# Shaping a Nanobody Paratope Against a Nuclease Domain-Containing Protein

The target is a nuclease domain-containing protein from Rhodobacterales, and the binder is a nanobody. The patch they share poses a mixed chemical problem. Positively charged lysine and arginine side chains sit close to greasy and aromatic ones, with a loop of proline, glycine and small polar residues alongside. A binder must answer charge with charge, cover the greasy surface, and still satisfy the polar groups in between.

Target sequence: MSYYNPHLMTKVVSSHIMKAANGKPCTLRIASFYPGHTCSSDDTTVGCHLSAGGKGTSTKETVLAVSFGCKACHDILDGRDWKRTEYIKEKYPMAFMERVLSSLIETQAMLVDDGLIVVPGAKILRSY

Starting nanobody sequence: EVQLVESGGGLVQAGGSLRLSCVASGIILSITPIAWYRQPPGNERDWVATIIFDDTFYADSVKGRFTVSRDNAKNTLYLQMNSLEPEDTATYYCWDTFNGIWGQGTLVTVSS

In silico complex, binder last:
């Protein structure tokens, strides 16, 4: 008899998925809470691993939870722009977390469109 | 489907006033960060104003002349533009920064 062991949880590592951000729009858009910022879809967009539930919990990175972030959004996500990060998280904490969740969904949809995520037997509905 | 539709643009003399509208569907404006941008002829889009919940923010070039407001019952964002100057001539867009959606724009022409 087997049962679920969280210490053996599947981790997916892929440089191919992380590099898929090149040339893509910023799906993270957490800098949208900073007035006057417009996220670029050019050479600043990189793959960003999303952490759940707190600082410093993401020591082994999985591509199951990634988004595409411009430099500004990536710096906010990682806490490198600490003033902007503290402002957004303190003033708009629920909207910030909703944007992060939405970025995951948007990024996964792009990865499906690129053929980098495949769901066998699924019906894919595209808006075009 | 998220849709933003601007209206209220037109020709106005310097010193005049104009109110722009941005009607939204598919989103709730009261909980969505929304901004006004403008694109002068032959130039890049410039930030004008942002509303995030009840917080409002303005570019220095429009402070004291422009006011953003929202009618939650009509799901409509407004930009009241007073003391208009020829350099305010531009196509004005509302921008849903959260969902990454632009409206189609409304043209404002300020004559001297």
């Amino acid at each position: 008899m087997s049962y679920y062991n969280p210490h053996l949880m599947t981790k997916v590592v892929s440089s191919h998925i992380m590099k898929a951000a090149n040339g893509k729009p910023c799906t993270l858009r957490i800098a949208s809470f900073y007035p006057g910022h417009t996220c670029s879809s050019d050479d600043t967009t990189v793959g960003c691993h999303l952490s759940a539930g707190g600082k410093g919990t993401s020591t082994k990175e999985t591509v199951l939870a990634v988004s595409f972030g411009c430099k500004a959004c990536h710096d906010i996500l990682d806490g490198r722009d600490w003033k902007r990060t503290e402002y957004i998280k303190e003033k708009y904490p629920m909207a910030f977390m909703e944007r992060v969740l939405s970025s995951l969904i948007e990024t996964q949809a792009m990865l499906v469109d690129d053929g980098l995520i495949v769901v066998p037997g699924a019906k894919i509905l595209r808006s075009y | 489907e998220v849709q933003l539709v601007e209206s209220g643009g037109g020709l106005v003399q310097a010193g005049g006033s104009l109110r722009l509208s941005c009607v939204a569907s598919g989103i709730i404006l009261s909980i969505t960060p929304i901004a006004w941008y403008r694109q002068p002829p032959g130039n890049e889009r410039d930030w004008v104003a942002t509303i995030i919940f009840d917080d409002t923010f303005y570019a220095d070039s429009v402070k004291g002349r422009f006011t953003v407001s929202r009618d939650n019952a009509k799901n409509t964002l407004y930009l009241q533009m007073n003391s208009l100057e020829p350099e305010d001539t531009a196509t004005y867009y509302c921008w849903d920064t959260f969902n990454g959606i632009w409206g189609q724009g409304t043209l404002v022409t300020v004559s001297s």

Numbering simply runs along each chain as shown. Both the structures and the binding outcomes below are computed estimates, not measurements, and only experiments could confirm them.

In the starting model, the binder's CDR2 supplies Ile52, Phe53, Asp55 and Phe57. Asp55 forms a salt bridge with the target's Lys91 and a hydrogen bond to its Tyr92. CDR3 supplies Thr97, Phe98 and Asn99 near the target's Arg29 and Ser32. Framework residues Tyr37 and Trp47 reach the target's loop around Pro35 to Thr38. Each step below is compared with the incumbent, the best design so far.

## Step 1: Thr50Met

Thr50Met: probably a neutral change by prediction. Residue 50 is in CDR2, where the threonine only grazes the target's Pro35 and Gly36. The longer methionine lies against Phe33 and Pro35, but elsewhere the binder's Phe53 loses its contact with the target's Ala95. The added greasy contact may simply be offset by the lost one. The starting design remains the incumbent.

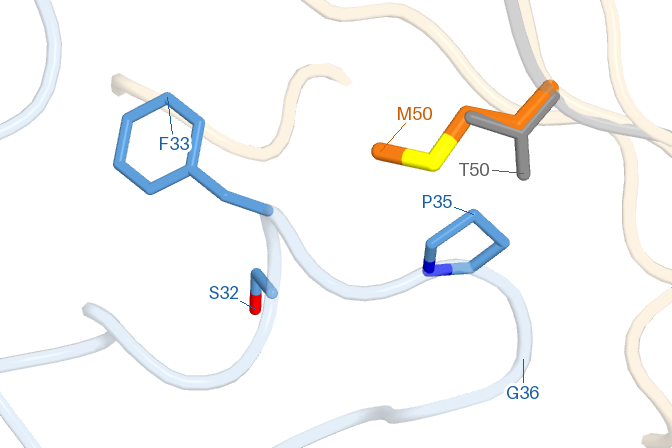
Thr50Met, with the old side chain in gray, the new one in orange and the target's residues, including Phe33 and Pro35, in blue. Here and below, any dashes link polar atoms that lie close in one sampled model; the discussion ignores those that don't recur across predictions.

## Step 2: Asp55Asn/Phe98Pro/Gly100Lys

When Asp55Asn/Phe98Pro/Gly100Lys is modelled, the complex is predicted to be strongly destabilized. In the incumbent, Asp55 pairs with the target's Lys91 and bonds to Tyr92. Phe98, in CDR3, lies against Phe33, Glu98 and Arg99 of the target, and its backbone bonds to Arg29 and Arg99. Gly100 sits at the edge of Arg29. The model finds no reliable placement for the variant, so its new contacts cannot be read. Asparagine lacks the negative charge of aspartate, which may matter opposite a lysine, but three changes arrive together and the predicted loss cannot be divided among them. The incumbent stays.

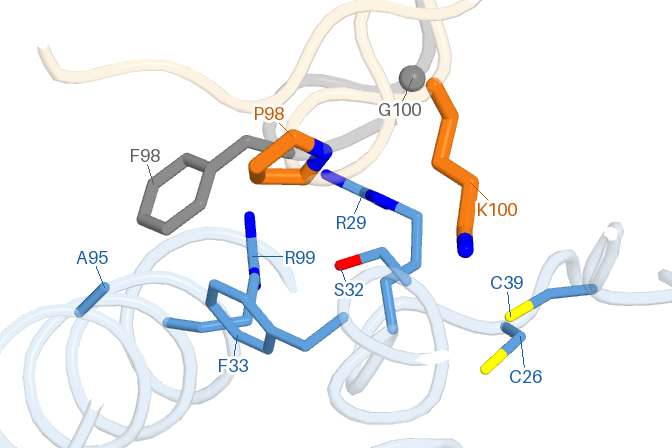
Phe98Pro and Gly100Lys laid onto the earlier design's pose, near target residues including Arg29, Phe33 and Arg99.

## Step 3: Ile34Met/Phe57His/Thr97Ala

Consequence of Ile34Met/Phe57His/Thr97Ala: binding is predicted to be about the same. Residue 34, in CDR1, has no steady contact with the target before or after. His57 keeps the contact with Pro35 that Phe57 made, so one aromatic ring stands in for another. Ala97 is smaller than threonine and only skims Arg29 and Ser32. Binder Tyr37 also loses its hydrogen bonds to the target's His37 and Thr38. Why these losses cost so little in the prediction is not clear from the contacts. The incumbent is unchanged.

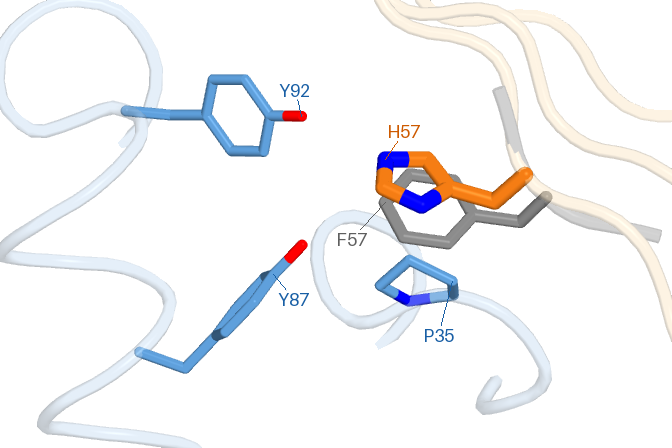
Phe57His, with the target's Pro35, Tyr87 and Tyr92.

## Step 4: Phe57Leu

Binding to the target under Phe57Leu is predicted to be impaired. Here CDR2 position 57 changes alone. The phenylalanine rests against the target's Pro35, while the leucine variant yields no dependable pose from which to read a replacement contact. Leucine is still greasy but has no aromatic ring, so the ring itself may be what this spot uses. The incumbent keeps Phe57.

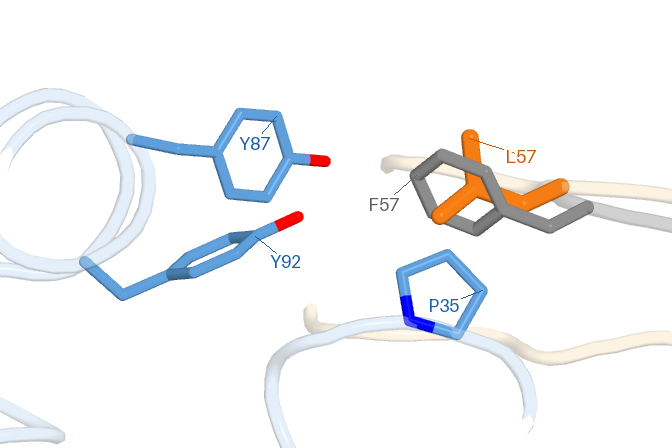
Phe57Leu, with the target's Pro35, Tyr87 and Tyr92.

## Step 5: Asp55Ser

If Asp55Ser is applied to the binder, binding is expected to go down sharply. This single change removes the side chain that forms the salt bridge with the target's Lys91 and the hydrogen bond to Tyr92. Serine is polar but uncharged, and it is shorter, so it cannot replace the salt bridge. That is the likeliest reason for the large predicted loss, although the variant's own pose is too uncertain to show what happens instead. Asp55 stays in the incumbent.

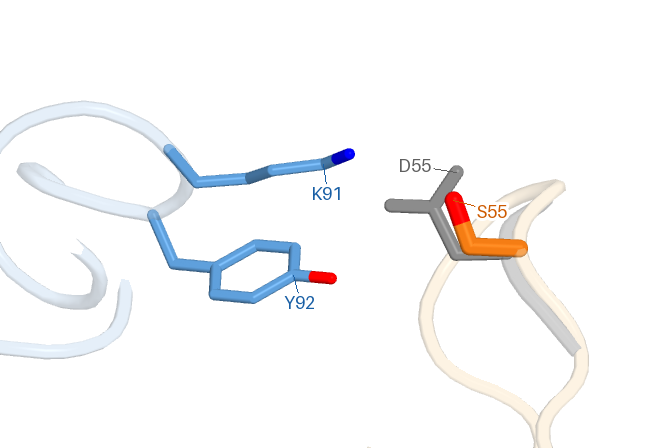
Asp55Ser laid onto the earlier design's pose, with the target's Lys91 and Tyr92.

## Step 6: Thr97Asn

Set against the incumbent, the Thr97Asn variant is computed to be superior. In CDR3, Thr97 does no more than rest against the target's Ser32. Asn97 keeps that contact and adds hydrogen bonds from its side chain to Ser32 and to the backbone of Cys39, while its own backbone bonds to Arg29. Binder Pro33 also comes to lie against Ser32, and Phe98 gives up its contact with Glu98. Asparagine's larger polar side chain probably suits this polar stretch better than threonine's. The variant with Asn97 becomes the incumbent.

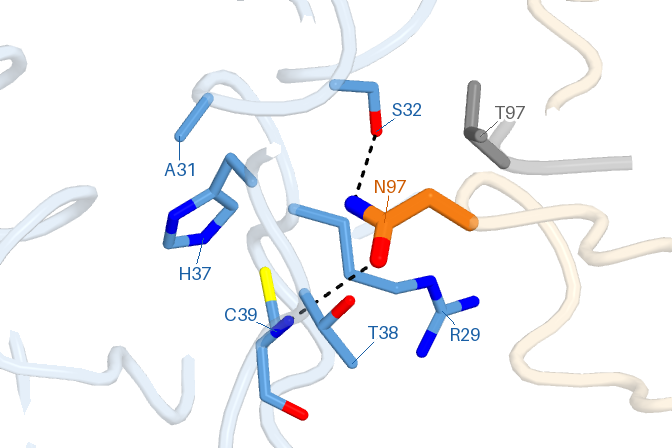
Thr97Asn, with target residues including Arg29, Ser32 and Cys39.

## Step 7: Ile31Thr

Ile31Thr: probably a neutral change, according to the prediction. Residue 31 is in CDR1, and neither the isoleucine nor the threonine makes a steady contact with the target. Trading a greasy side chain for a polar one therefore alters nothing visible at the interface, which fits the flat result. The change is not carried forward, and the Asn97 design remains the incumbent.

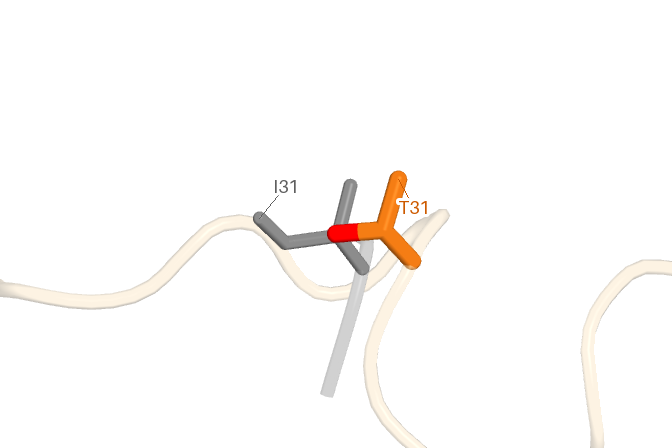
Ile31Thr, where no target residue is close enough to be drawn.

## Step 8: Ile52Arg

When Ile52Arg is modelled, the complex is predicted to be severely destabilized. Ile52, in CDR2, lies against the target's Phe33 and Tyr92, a greasy, aromatic setting. The arginine variant has no trustworthy pose, so its contacts are unknown. Still, a long, positively charged side chain is a poor substitute for a compact greasy one, and Lys91 nearby carries the same charge. The incumbent keeps Ile52.

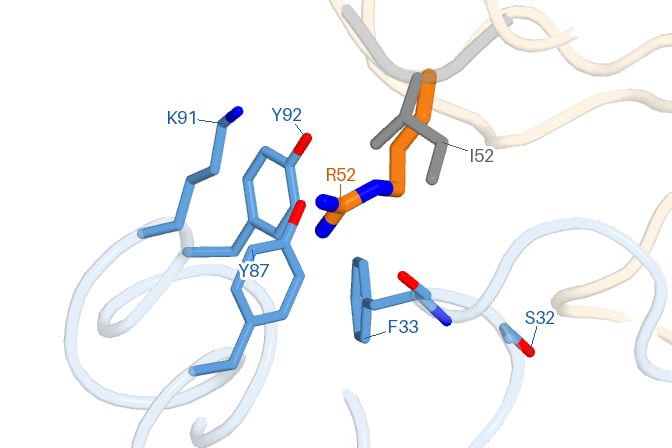
Ile52Arg laid onto the earlier design's pose, with target residues including Phe33, Lys91 and Tyr92.

## Step 9: Thr50Leu/Asp55Trp/Asn97Ser

Consequence of Thr50Leu/Asp55Trp/Asn97Ser: binding is predicted to weaken greatly. In the incumbent, Thr50 touches the target's Pro35, Asp55 holds Lys91 and Tyr92, and Asn97 bonds to Ser32 and the backbone of Cys39. None of the replacements can be placed with confidence. Tryptophan has no negative charge to offer Lys91, and losing that charge also goes with a large predicted loss in Asp55Ser, so Asp55Trp is a reasonable suspect. The shares of Leu50 and Ser97 stay unknown. The incumbent stands.

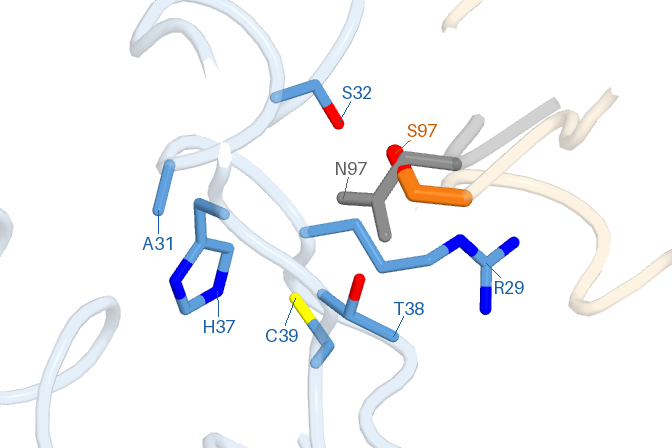
Asn97Ser laid onto the earlier design's pose, with target residues including Arg29, Ser32 and Cys39.

## Step 10: Ile52Gln/Phe57Trp/Asn97Ser

Binding to the target under Ile52Gln/Phe57Trp/Asn97Ser is predicted to be badly impaired. The changes touch three contact points at once: Ile52 against the target's Phe33 and Tyr92, Phe57 against Pro35, and Asn97 along Arg29, Ser32 and Cys39. The model again gives no pose firm enough to interpret. Glutamine puts a polar group where Ile52 meets aromatic rings, which may contribute, but nothing here separates it from Trp57 or Ser97. The incumbent is retained.

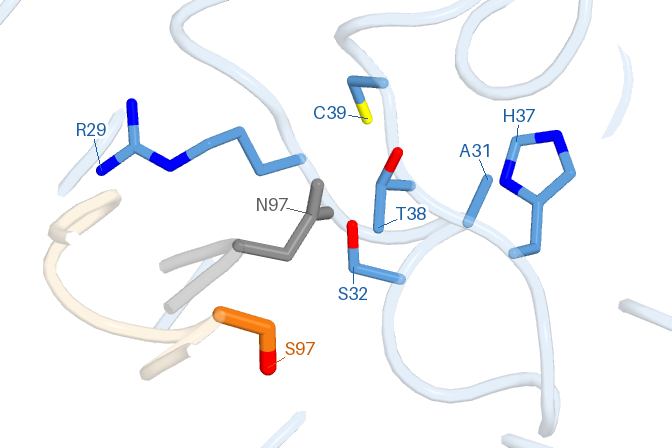
Asn97Ser, with target residues including Arg29, Ser32 and Cys39.

## Step 11: Phe57Leu

If Phe57Leu is applied to the current incumbent, which now carries Asn97, binding is expected to go down by a large margin. The change is the same as in step 4, made in a different background, and the predicted loss is now larger. Phe57 again gives up its place against the target's Pro35, and the leucine again has no reliable pose. The missing aromatic ring remains the plainest explanation, though the contacts do not show why the drop is steeper. Phe57 stays.

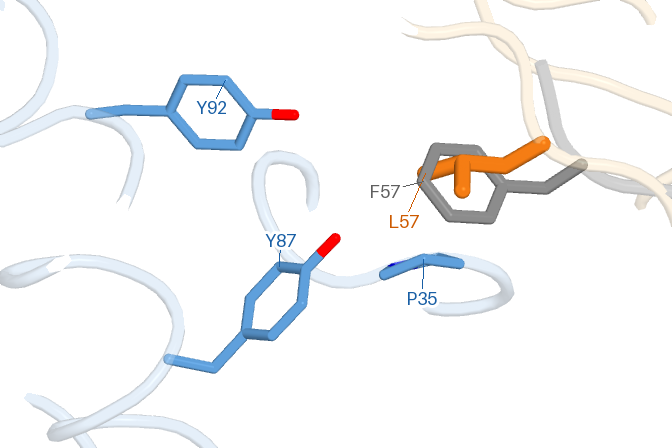
Phe57Leu in the Asn97 background, with the target's Pro35, Tyr87 and Tyr92.

## Step 12: Ile31Thr/Asn99Ile

Set against the incumbent, the Ile31Thr/Asn99Ile variant is computed to be superior. Thr31 still makes no steady contact, and on its own it is predicted to be neutral in this same background. The gain therefore points to Asn99Ile, either alone or in partnership with Thr31. Yet residue 99, in CDR3, only skims the target's Arg29 both as asparagine and as isoleucine, so the contacts do not explain the improvement. Both changes are carried forward, and the incumbent now has Thr31, Asn97 and Ile99.

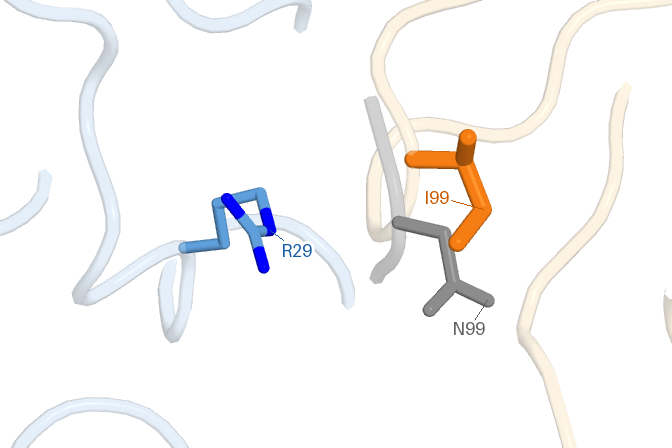
Asn99Ile, with the target's Arg29.

## Step 13: Phe53Leu/Asp54Gly

Phe53Leu/Asp54Gly: probably a worse binder, the prediction says. Phe53, in CDR2, lies against the target's Tyr92 and Ala95. The smaller Leu53 keeps Tyr92 but loses Ala95, which may account for part of the predicted loss. Residue 54 has no steady contact as aspartate or as glycine. In CDR3, Asn97 also loses its contact with the target's Cys39. The two changes are not separated here, and neither is kept.

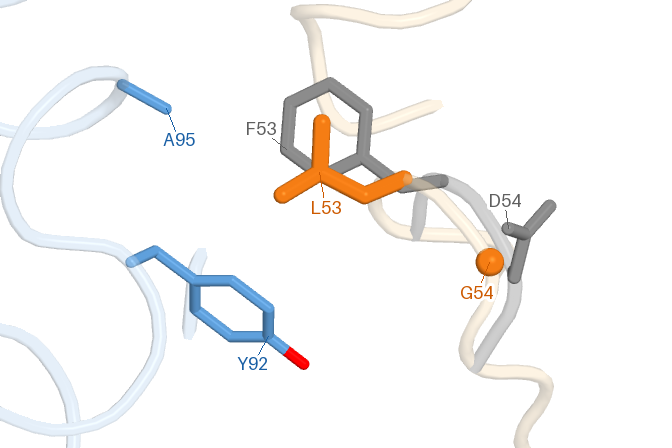
Phe53Leu and Asp54Gly, with the target's Tyr92 and Ala95.

## Step 14: Phe53Tyr/Trp95Ile

When Phe53Tyr/Trp95Ile is modelled, the complex is predicted to be destabilized. Tyr53 holds on to both of phenylalanine's contacts, Tyr92 and Ala95. In CDR3, Trp95 rests against the target's Thr38, whereas Ile95 only skims Thr38 and Ser40. Neighboring Asn97 shifts as well: it loses its hydrogen bonds to Ser32 and the Cys39 backbone and gains one to the backbone of the target's His37. The disturbance is mostly in CDR3, which may implicate the smaller isoleucine, but the pair was not split. The incumbent is unchanged.

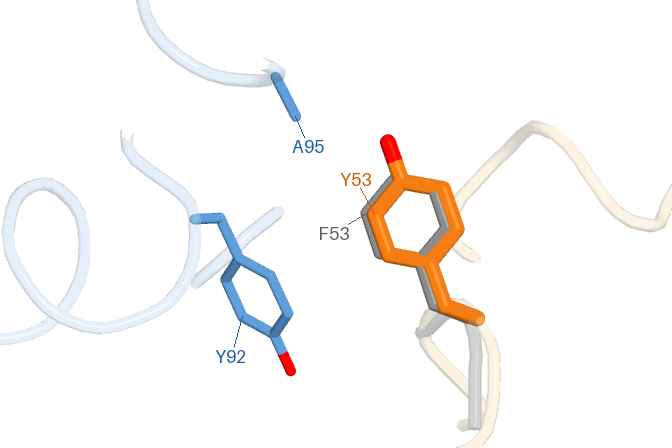
Phe53Tyr, with the target's Tyr92 and Ala95.

## Step 15: Trp95Gln/Asn97Tyr/Phe98Gln

Consequence of Trp95Gln/Asn97Tyr/Phe98Gln: binding is predicted to weaken. Gln95 has only a passing contact with Thr38, where Trp95 rested. Tyr97 lies against the target's Arg29, Ser32 and Phe33 but forfeits asparagine's hydrogen bonds to Ser32 and Cys39. Gln98 keeps the backbone bond to Arg29 and loses the side-chain contacts with Ser32, Phe33 and Arg99. Binder residues Tyr37 and Trp102 also lose contacts, with Gly36 and Thr38 respectively. Fewer aromatic and polar contacts may explain the predicted loss, with no single change to blame. The incumbent holds.

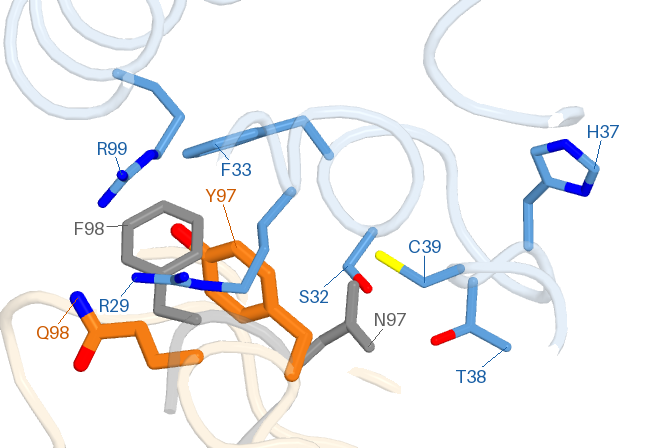
Asn97Tyr and Phe98Gln, with target residues including Arg29, Ser32, Phe33 and Cys39.

## Step 16: Ile28Thr/Asp54Gly

Binding to the target under Ile28Thr/Asp54Gly is predicted to be preserved. Residue 28 in CDR1 and residue 54 in CDR2 both lack steady contacts with the target, before and after the changes. Swapping a greasy side chain for a polar one, and a charged one for none at all, leaves the modelled interface as it was. That fits the flat result. Neither change is carried forward.

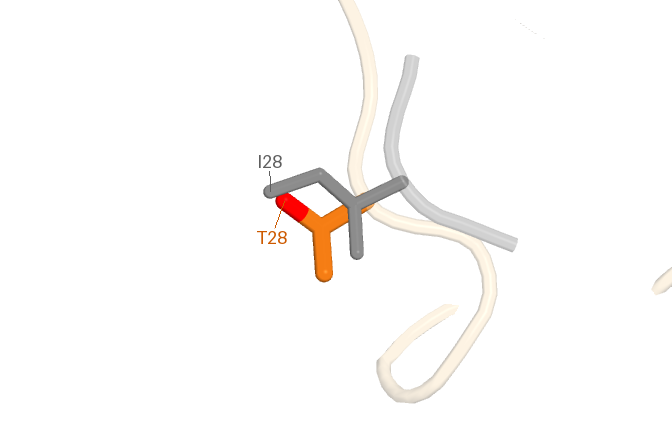
Ile28Thr, where no target residue is close enough to be drawn.

## Step 17: Asp54Gly

If Asp54Gly is applied to the binder, binding is expected to stay flat. The aspartate's negative charge meets no partner on the target, so removing it costs nothing visible. Next door, Phe53 gains a contact with the target's Phe33, without a predicted benefit. The result also sheds light on step 13, which uses the same incumbent: since Gly54 alone is neutral, the predicted loss there points to Phe53Leu, alone or combined with Gly54. Asp54 stays.

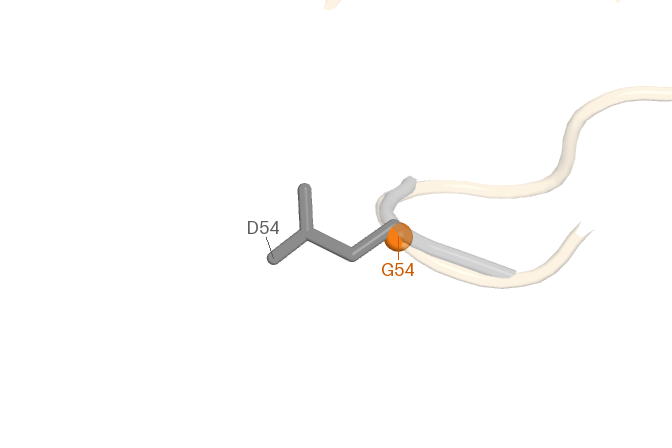
Asp54Gly, where no target residue is close enough to be drawn.

## Step 18: Ile34Met/Phe53Leu/Ile99Asn

Set against the incumbent, the Ile34Met/Phe53Leu/Ile99Asn variant is computed to be superior. Met34 makes no steady contact, Leu53 keeps Tyr92 but not Ala95, and Asn99, the original residue, skims Arg29 just as Ile99 did. The larger shifts are in CDR3. Trp95 moves from the target's Thr38 to Arg29 and hydrogen-bonds to Ser32, while Asn97 trades its bond to the Cys39 backbone for one to the Arg29 backbone. Binder Tyr37 loses its bond to Gly36. The rearranged polar contacts may underlie the predicted gain, but no one change can claim it. All three go forward.

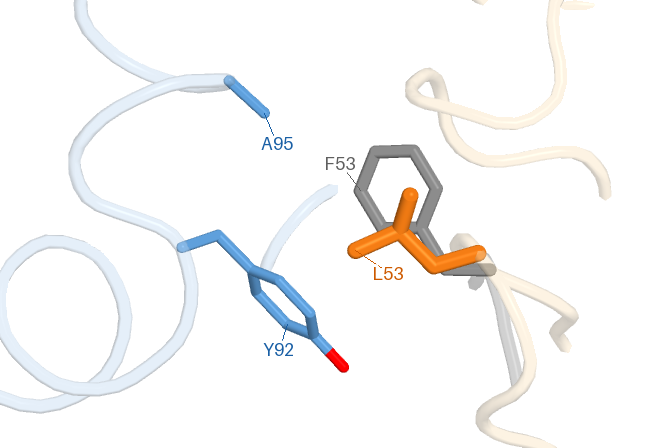
Phe53Leu, with the target's Tyr92 and Ala95.

## Step 19: Leu53Trp/Trp95Phe

Leu53Trp/Trp95Phe: probably a much worse binder by prediction. Trp53 still touches the target's Tyr92. Phe95, however, loses the contact with Arg29 and the hydrogen bond to Ser32, and only grazes Thr38. Phenylalanine's side chain cannot form such a hydrogen bond, which may matter here. Asn97 also loses its side-chain bond to the Arg29 backbone, and Phe98 gains contacts with Glu98 and Arg99 that do not make up for this in the prediction. The two changes are not separated, and the incumbent is kept.

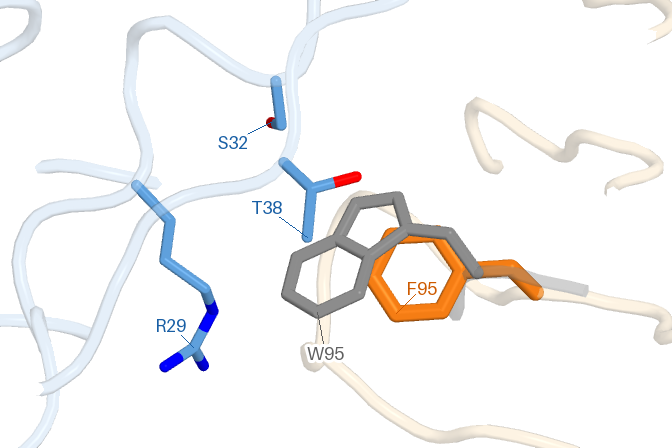
Trp95Phe, with the target's Arg29, Ser32 and Thr38.

## The best design

The best design overall is the one from step 18. It differs from the start by Ile31Thr, Ile34Met, Phe53Leu and Thr97Asn, and is predicted to bind far better.

Final nanobody sequence: EVQLVESGGGLVQAGGSLRLSCVASGIILSTTPMAWYRQPPGNERDWVATIILDDTFYADSVKGRFTVSRDNAKNTLYLQMNSLEPEDTATYYCWDNFNGIWGQGTLVTVSS

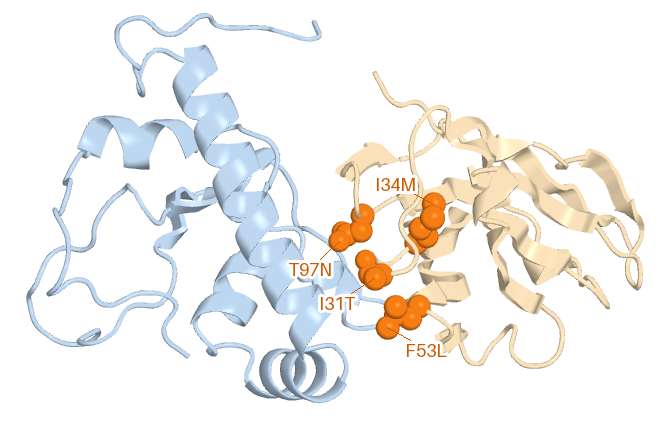
The whole final complex, with the target in pale blue, the binder in pale orange and the side chains that differ from the start as orange spheres.

## What this target wants from a binder

The predictions favor a negative charge at position 55, facing the target's Lys91 and Tyr92. Serine alone is predicted to be very costly there, and asparagine and tryptophan appear only in combinations that fare equally badly. At 52, they favor a compact greasy side chain against Phe33 and Tyr92; arginine is the clear one to avoid, and glutamine is suspect. At 57, they favor an aromatic ring against Pro35. Leucine fails twice on its own, histidine is tolerated within a neutral trio, and tryptophan is unresolved.

In CDR3, asparagine at 97 is the best-supported choice, since it improves on threonine by itself and bonds to the polar stretch around Arg29 and Ser32. Serine and tyrosine appear there only in losing combinations. Tryptophan at 95 and phenylalanine at 98 also look worth keeping, though their replacements were never tested alone.

Position 53 depends on its surroundings: leucine belongs to one losing and one winning combination. Position 99 is open too, as asparagine and isoleucine each arrive with a predicted gain. Positions 28, 31, 34 and 54 make no steady contact. Changes at 31 and 54 are neutral alone, so they offer freedom more than affinity in these predictions.